# Tuning a nanobody against an Acinetobacter DUF305 protein

The target is a DUF305 domain-containing protein from Acinetobacter.

Target sequence: MSEQQSATTSNSNDSSEFYSLSTRAYMELTSRMHADMQINYTGNADIDFMRGMIPHHQVVVDMAKVALKYGYDPEVRMLAKNMILAQDIDIKVINAWLKRHFL

Starting nanobody, numbered sequentially along the chain: QVQLQESGGGLVQAGGSLRLSCAASGSIISFISVDWDRQAPGKQRELVATILRSGRTGYADSVKGRFTISRDNAKNTVYLQMNSLKPEDTAVYYCNAIEFDDDDDLTIYWGQGTQVTVSS

Predicted structure:
Amino acid sequence: MSEQQSATTSNSNDSSEFYSLSTRAYMELTSRMHADMQINYTGNADIDFMRGMIPHHQVVVDMAKVALKYGYDPEVRMLAKNMILAQDIDIKVINAWLKRHFL
Amino acid sequence: QVQLQESGGGLVQAGGSLRLSCAASGSIISFISVDWDRQAPGKQRELVATILRSGRTGYADSVKGRFTISRDNAKNTVYLQMNSLKPEDTAVYYCNAIEFDDDDDLTIYWGQGTQVTVSS
């Protein structure tokens, strides 16, 4: 059995029973975010920003979904709903720019 | 596919009460939440009450202790009981419901709104 398998098992066993469902959802998102943000950079700051914004958009949407699933504060919920709606607009701008630059 | 219809709005004197209803055309059990928002002329829309599938509720500070959100699954209806109404409560009140499908895709269903007017 590899040390990576042991470390993964230790992490999941050590802390998950102390956390609420929403905290566990946010922690899972943080773990996936690190992997999803690893893109192959081109050395062009504009291209790398526009490509990197796509996984950033997904993180924002996913965090807002967790807030809407478990949260009950009216101000936080209104913000989360507005953030999800805004991401559709930004993604259209990003995809149009990438398409115009043959990317 | 779900339609939401608000009712119960109207004109009421300050200190009075109204009960708003948000009737769904299908089962409300699948909703993760139902919210009541309001929008007064020239103001931003604000969420004033929420009820989660778990039964947890949340209220804006401006309505705490006066408004109560509740649901009746058998009637597929969510209610907003509004007591001790103030002229500042005058607004169009909207219900909306949130559902996630098996792929975690979010759908928001919107009602068309019902006017509440509180006279001094």
């Amino acid at each position: 059995m590899s040390e990576q398998q042991s470390a993964t098992t230790s992490n999941s066993n050590d802390s998950s029973e102390f956390y609420s469902l929403s905290t566990r959802a946010y922690m899972e998102l943080t773990s996936r975010m690190h992997a999803d943000m690893q893109i192959n950079y081109t050395g062009n700051a504009d291209i790398d920003f526009m490509r990197g914004m796509i996984p950033h958009h997904q993180v924002v949407v996913d965090m807002a979904k967790v807030a809407l699933k478990y949260g009950y504060d009216p101000e936080v919920r209104m913000l989360a709903k507005n953030m999800i709606l805004a991401q559709d607009i930004d993604i259209k701008v990003i995809n149009a720019w990438l398409k115009r630059h043959f990317l | 596919q779900v339609q939401l219809q608000e009712s119960g709005g109207g004109l009421v004197q300050a200190g009075g009460s109204l009960r708003l209803s948000c009737a769904a055309s299908g089962s409300i059990i699948s909703f993760i939440s139902v919210d009541w928002d309001r929008q007064a002329p020239g103001k931003q829309r604000e969420l004033v009450a929420t009820i989660l599938r778990s039964g947890r509720t949340g209220y804006a500070d401006s309505v705490k202790g006066r408004f109560t959100i509740s649901r009746d699954n058998a009637k597929n209806t969510v209610y907003l009981q509004m007591n001790s109404l103030k002229p500042e409560d005058t607004a169009v009140y909207y219900c909306n419901a949130i559902e996630f499908d098996d792929d975690d895709d979010l759908t928001i269903y919107w009602g068309q709104g019902t006017q509440v007017t509180v006279s001094s």

All structures and binding outcomes here are computed predictions, not laboratory measurements.

## Design 1: S33Y, D35N

What do these CDR1 swaps do to the starting nanobody, our first incumbent?

Result: Predicted affinity falls sharply. In the incumbent, Ser33 hydrogen-bonds to target Arg77, and Asp35 forms salt bridges with target Arg77 and Lys81. The variant has no reliable pose. Tyrosine may be too bulky, and asparagine lacks the charge that suits these basic partners.

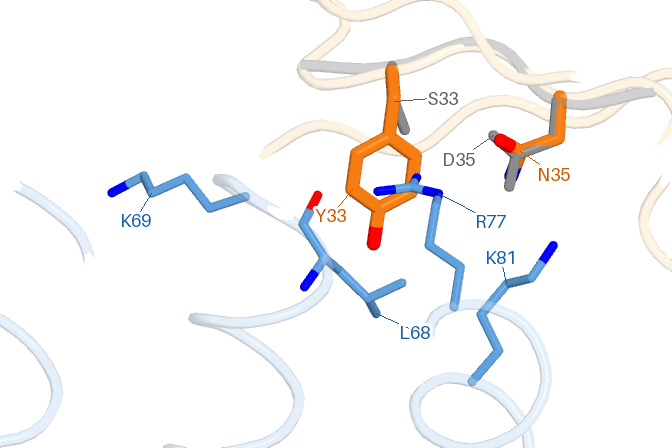
S33Y and D35N overlaid on the incumbent's pose near target Arg77 and Lys81, with old side chains gray, new ones orange and target residues blue. These views use one predicted model apiece and draw its polar contacts as dashes; only those that persist from model to model count as bonds in the text.

## Design 2: R56N, I108W

How does a smaller CDR2 residue combine with a larger one in CDR3?

Result: The predicted effect is positive, making this the incumbent. Asn56 still rests against target Tyr72, though without arginine's hydrogen bond. Trp108 keeps isoleucine's contact with target Lys81 and reaches Ile84, while binder Leu106 shifts from target Lys65 to Ile84. The broad ring plausibly covers more nonpolar helix surface, but either swap could be responsible.

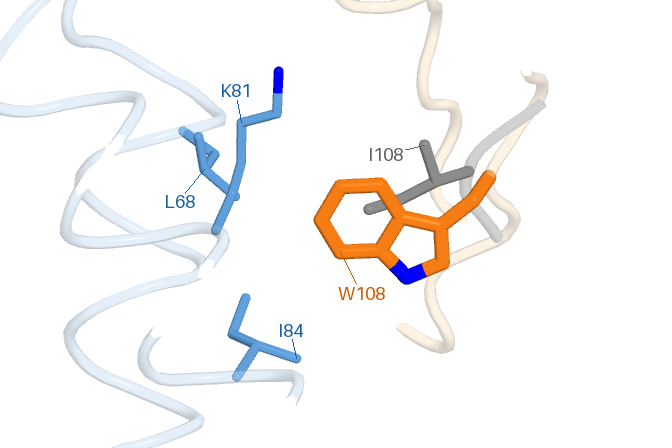
I108W beside target Leu68, Lys81 and Ile84.

## Design 3: D35N, Y59F, D105K, W108M

What follows from swaps spread across all three CDRs?

Result: Predicted affinity drops steeply, with no dependable pose. Binder Tyr59 and Asp105 only graze the target. The likelier costs are Asp35's lost charge and the removal of Trp108's ring from target Lys81 and Ile84.

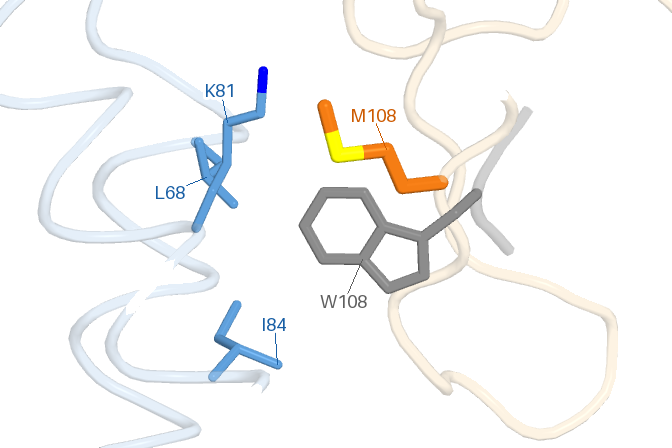
W108M overlaid on the incumbent's pose near target Leu68, Lys81 and Ile84.

## Design 4: T57N, G58Y

How do these neighboring CDR2 swaps fare?

Result: The predicted effect is negative, and the pose becomes uncertain. Binder Thr57 and Gly58 merely brush target Tyr72, with Gly58 also near Pro74. Such faint contacts do not explain the loss, though replacing glycine might strain the backbone.

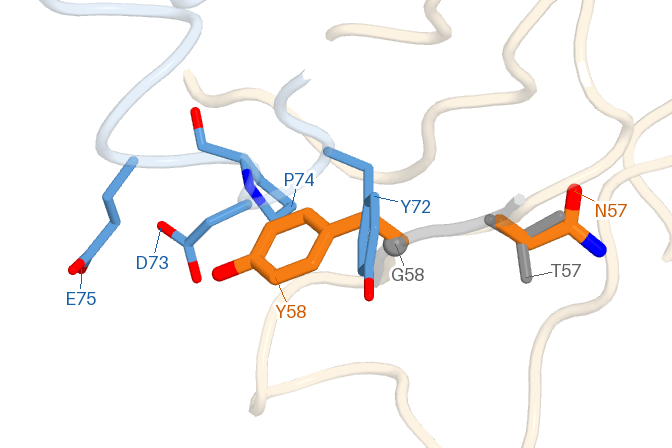
T57N and G58Y overlaid on the incumbent's pose near target Tyr72 and Pro74.

## Design 5: D35G, T57E

What if CDR1 loses an acid and CDR2 gains one?

Result: Predicted affinity falls a long way, and no trustworthy pose emerges. Glycine cannot form Asp35's salt bridges to target Arg77 and Lys81. A glutamate at the periphery, near target Tyr72, is probably misplaced to compensate.

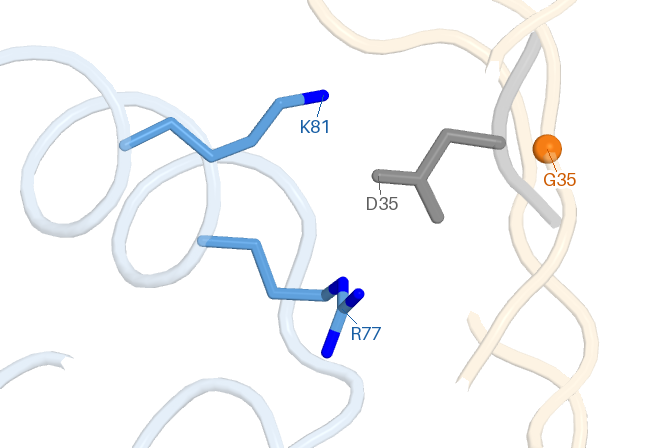
D35G overlaid on the incumbent's pose near target Arg77 and Lys81.

## Design 6: D35Y, L52K, T57H, F100L

How does this mix of size and charge changes compare with the incumbent?

Result: The predicted effect is strongly negative, with no settled pose. Besides removing Asp35's charge, the swaps put lysine where Leu52 lies against target Tyr72, and shrink Phe100 beside target Lys65. Their separate costs are unknown.

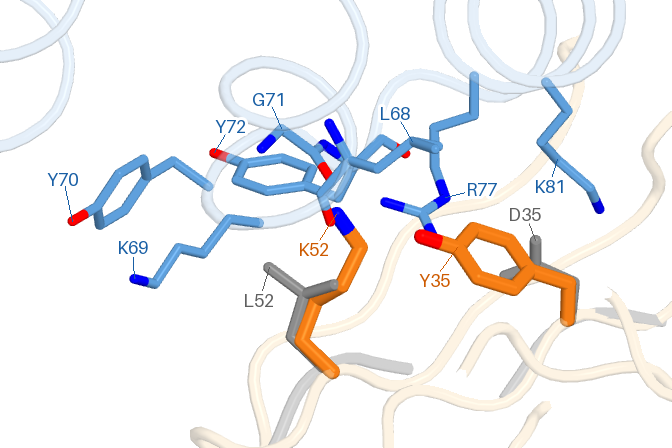
L52K and D35Y overlaid on the incumbent's pose near target Tyr72, Arg77 and Lys81.

## Design 7: T50L, N56G, G58S, F100Q

What comes of reworking CDR2 alongside one CDR3 swap?

Result: Predicted affinity falls, and the binder's placement is unclear. The incumbent's Thr50 touches target Tyr72 and hydrogen-bonds to Arg77, a bond leucine's side chain cannot make. Removing Asn56's side chain from target Tyr72 and Phe100's ring from Lys65 may also matter.

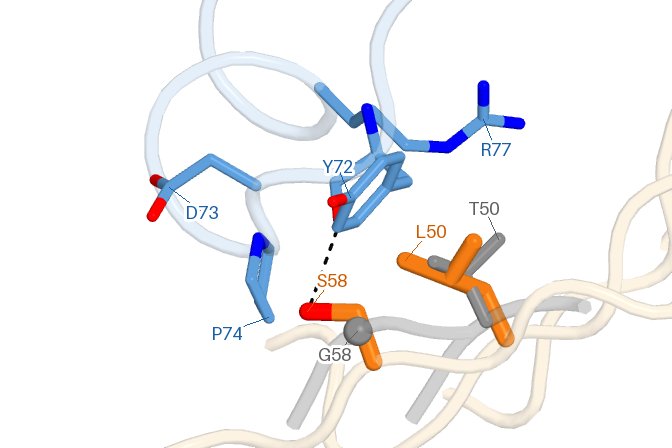
T50L and G58S near target Tyr72, Pro74 and Arg77.

## Design 8: D35N, F100I

What happens with an amide in CDR1 and a branched side chain in CDR3?

Result: There is a large fall in predicted affinity, without a reliable pose. Isoleucine keeps position 100 hydrophobic, where phenylalanine meets target Lys65. Asparagine keeps Asp35's shape but not its charge, so the missing salt bridges are the stronger suspect.

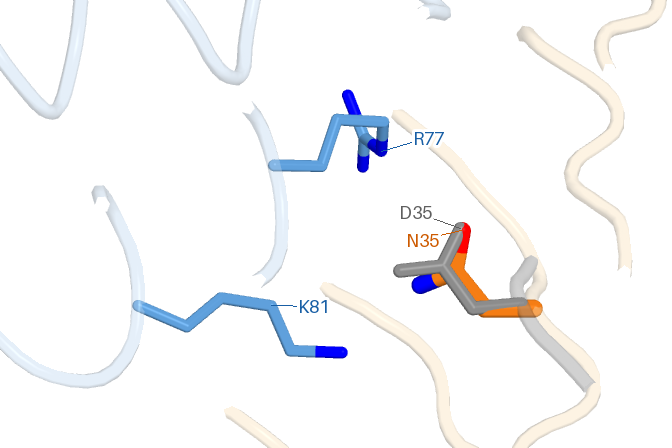
D35N overlaid on the incumbent's pose near target Arg77 and Lys81.

## Design 9: N56Y, D105N

What do a CDR2 aromatic and a CDR3 amide bring?

Result: Predicted affinity is essentially unchanged, so the incumbent stays. Tyr56 leans on target Tyr72 as asparagine does, and Asn105 gives up only a glancing contact with target Lys65. Both positions seem tolerant.

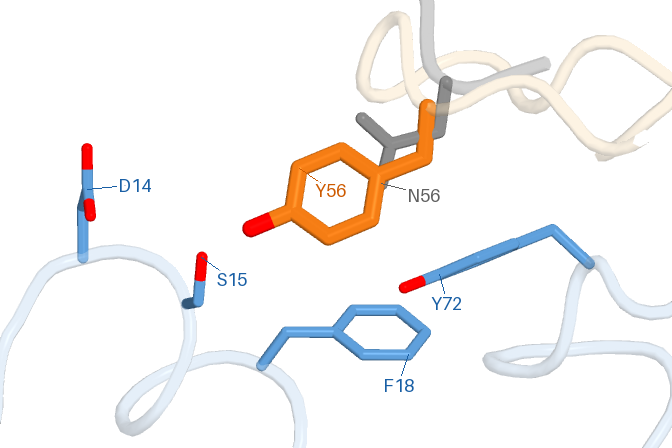
N56Y near target Phe18 and Tyr72.

## Design 10: S33E, N56M, G58V, N96D

What do two added acids and two hydrophobic CDR2 residues do?

Result: The predicted effect is heavily negative, and the pose is unresolved. The acids replace Ser33 and Asn96, hydrogen-bond partners of target Arg77 and Lys81 respectively. Despite complementing those charges, they might crowd or repel binder Asp35 and Asp37. The CDR2 swaps beside target Tyr72 could also contribute.

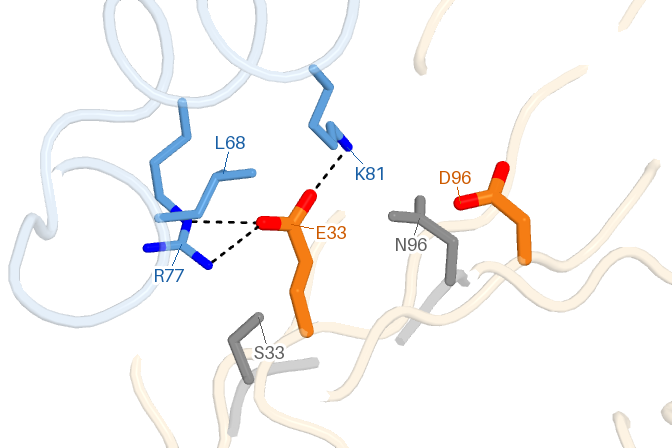
S33E and N96D near target Leu68, Arg77 and Lys81.

## Design 11: I32T, D104W

How does a polar CDR1 swap pair with an aromatic one in CDR3?

Result: Predicted affinity rises, giving a new incumbent. Thr32 keeps isoleucine's contact with target Lys69. Trp104 retains the backbone hydrogen bond to target Lys65 and now lies against Lys65, Val66 and Lys69, while binder Phe100 gains target Leu68. Lysine's long carbon chain can support an aromatic ring, which may explain the gain, although neither swap is tested alone.

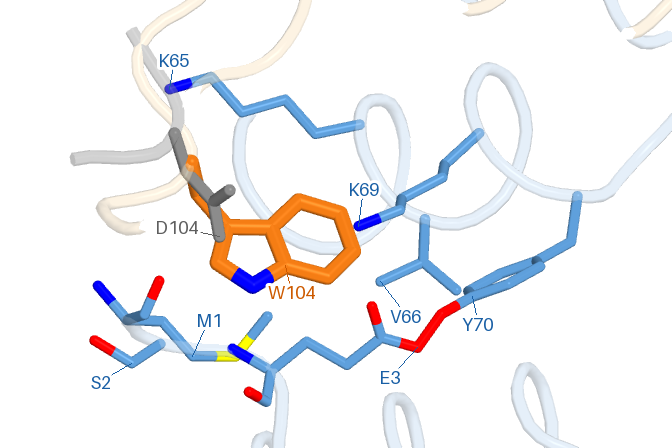
D104W beside target Lys65, Val66 and Lys69.

## Design 12: D35A, Y59L

What happens when a CDR1 and a CDR2 side chain both shrink?

Result: Predicted affinity plunges, and no credible pose remains. Binder Tyr59 hardly reaches target Pro74, so suspicion again falls on losing Asp35's salt bridges.

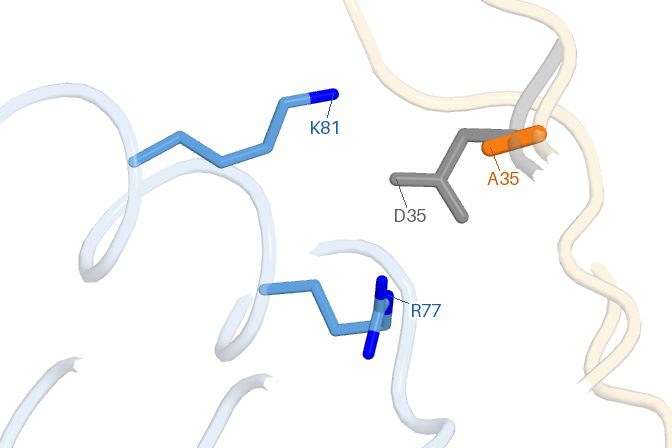
D35A overlaid on the incumbent's pose near target Arg77 and Lys81.

## Design 13: I29S, T57K, N96V, F100I

Where does this combination across the CDRs lead?

Result: The predicted effect is positive, and this becomes the incumbent. Position 29 still makes no lasting contact, and Lys57 only skims target Tyr72. Val96 gives up asparagine's hydrogen bond to target Lys81, while Ile100 keeps phenylalanine's contacts with target Lys65, Leu68 and Lys69.

Binder Trp104 gains target Ala25 and binder Leu106 meets target Lys65, so CDR3 may sit more snugly, though no single swap can be credited. The tolerance of F100I here further implicates D35N in design 8.

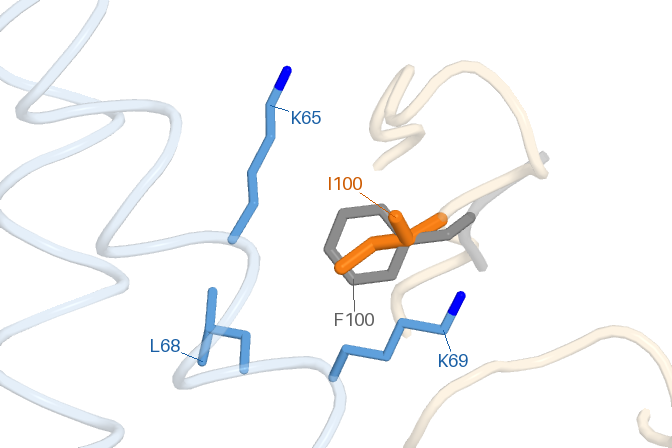
F100I beside target Lys65, Leu68 and Lys69.

## Design 14: S33G, L52F, G58N, I98R

How does the incumbent respond to these swaps, including a CDR3 arginine?

Result: Predicted affinity falls greatly, leaving the pose in doubt. Arginine replaces Ile98, a nonpolar partner for target Leu68, and adds positive charge near an already basic surface. Glycine removes Ser33's hydroxyl from beside target Arg77, and phenylalanine may not fit where Leu52 meets target Tyr70 and Tyr72.

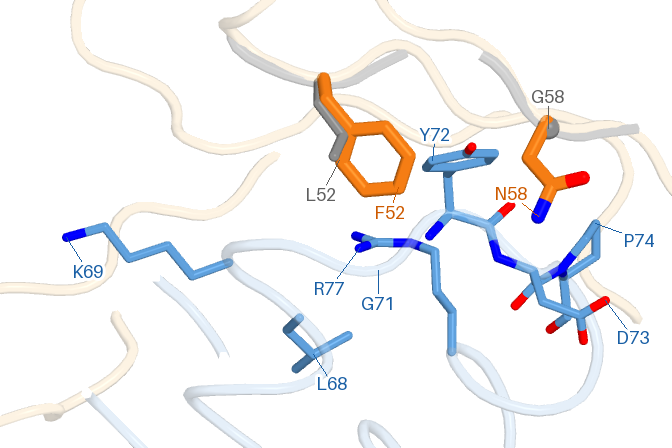
L52F and G58N overlaid on the incumbent's pose near target Tyr72 and Pro74.

## Design 15: D105E, W108D

What about a longer acid and an extra acid in CDR3?

Result: The predicted effect is severely negative, with no convincing pose. D105E is a conservative change at a marginal contact. Trp108, however, covers target Lys81, Ile84 and Leu85, and a short, charged aspartate probably cannot replace that packing, even beside a lysine.

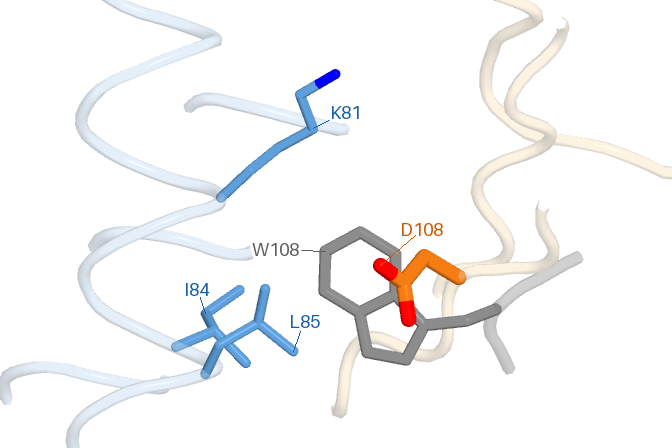
W108D overlaid on the incumbent's pose near target Lys81, Ile84 and Leu85.

## Design 16: K57Y, G58Y, Y59W, W108Y

What does an aromatic stretch in CDR2 do together with a CDR3 tyrosine?

Result: Predicted affinity falls markedly. Tyr108 keeps target Lys81 but loses Ile84 and Leu85. Tyr58 now presses on target Tyr72, yet binder Thr50 loses both that residue and its hydrogen bond to target Arg77, and Leu52 loses target Tyr70. New contacts elsewhere apparently cannot offset a smaller ring at 108 and a disturbed CDR2.

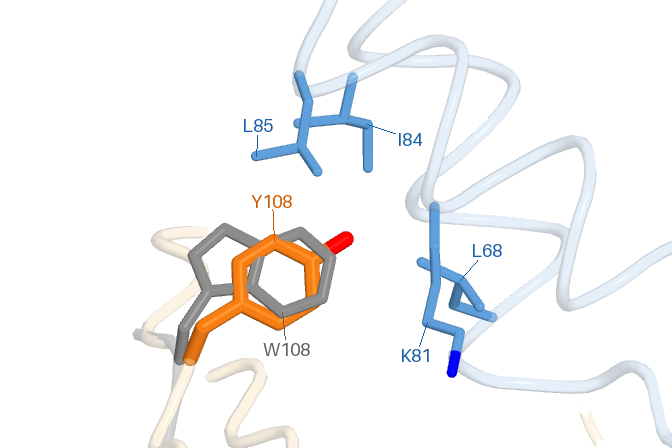
W108Y beside target Lys81, Ile84 and Leu85.

## The final design

Design 13 is the overall best, carrying I29S, I32T, R56N, T57K, N96V, F100I, D104W and I108W. Its predicted affinity is far above the start's, although the modelled interface is only moderately certain.

Final sequence: QVQLQESGGGLVQAGGSLRLSCAASGSISSFTSVDWDRQAPGKQRELVATILRSGNKGYADSVKGRFTISRDNAKNTVYLQMNSLKPEDTAVYYCVAIEIDDDWDLTWYWGQGTQVTVSS

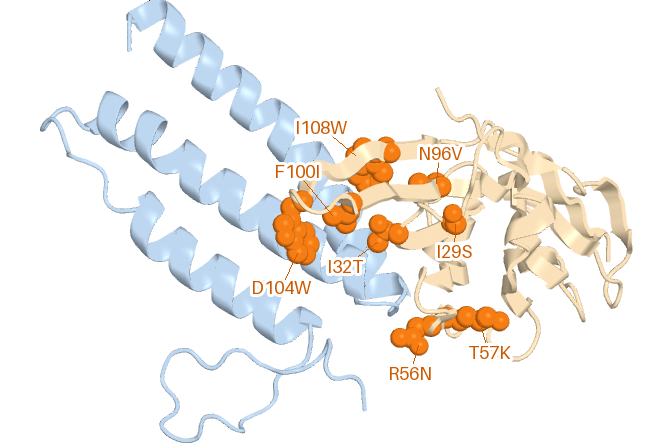
The final complex, with the target pale blue, the binder pale orange and side chains that differ from the start as orange spheres.

## What this target wants

The predictions favor acids facing target Arg77 and Lys81. Binder Asp35 pairs with both, and framework Asp37 with Lys81. Every design replacing Asp35 fares far worse, although each carries other swaps too. Small hydroxyl side chains at binder positions 33 and 50 supply hydrogen bonds to target Arg77.

Around this charged center, the predictions favor hydrophobic packing: Trp104 against target Ala25, Lys65, Val66 and Lys69, and Trp108 against target Lys81, Ile84 and Leu85. Binder Ile98 and Ile100 cover target Leu68, Leu52 meets target Tyr70 and Tyr72, and framework Leu47 rests on target Pro74, Arg77 and Met78. Binder positions 56 and 105 look more forgiving.

The predictions argue against neutralizing Asp35, shrinking Trp108, or charging the nonpolar contacts at 52 and 98. Replacing Gly58 or adding acids at 33 and 96 also looks risky, though all these warnings rest on combined swaps.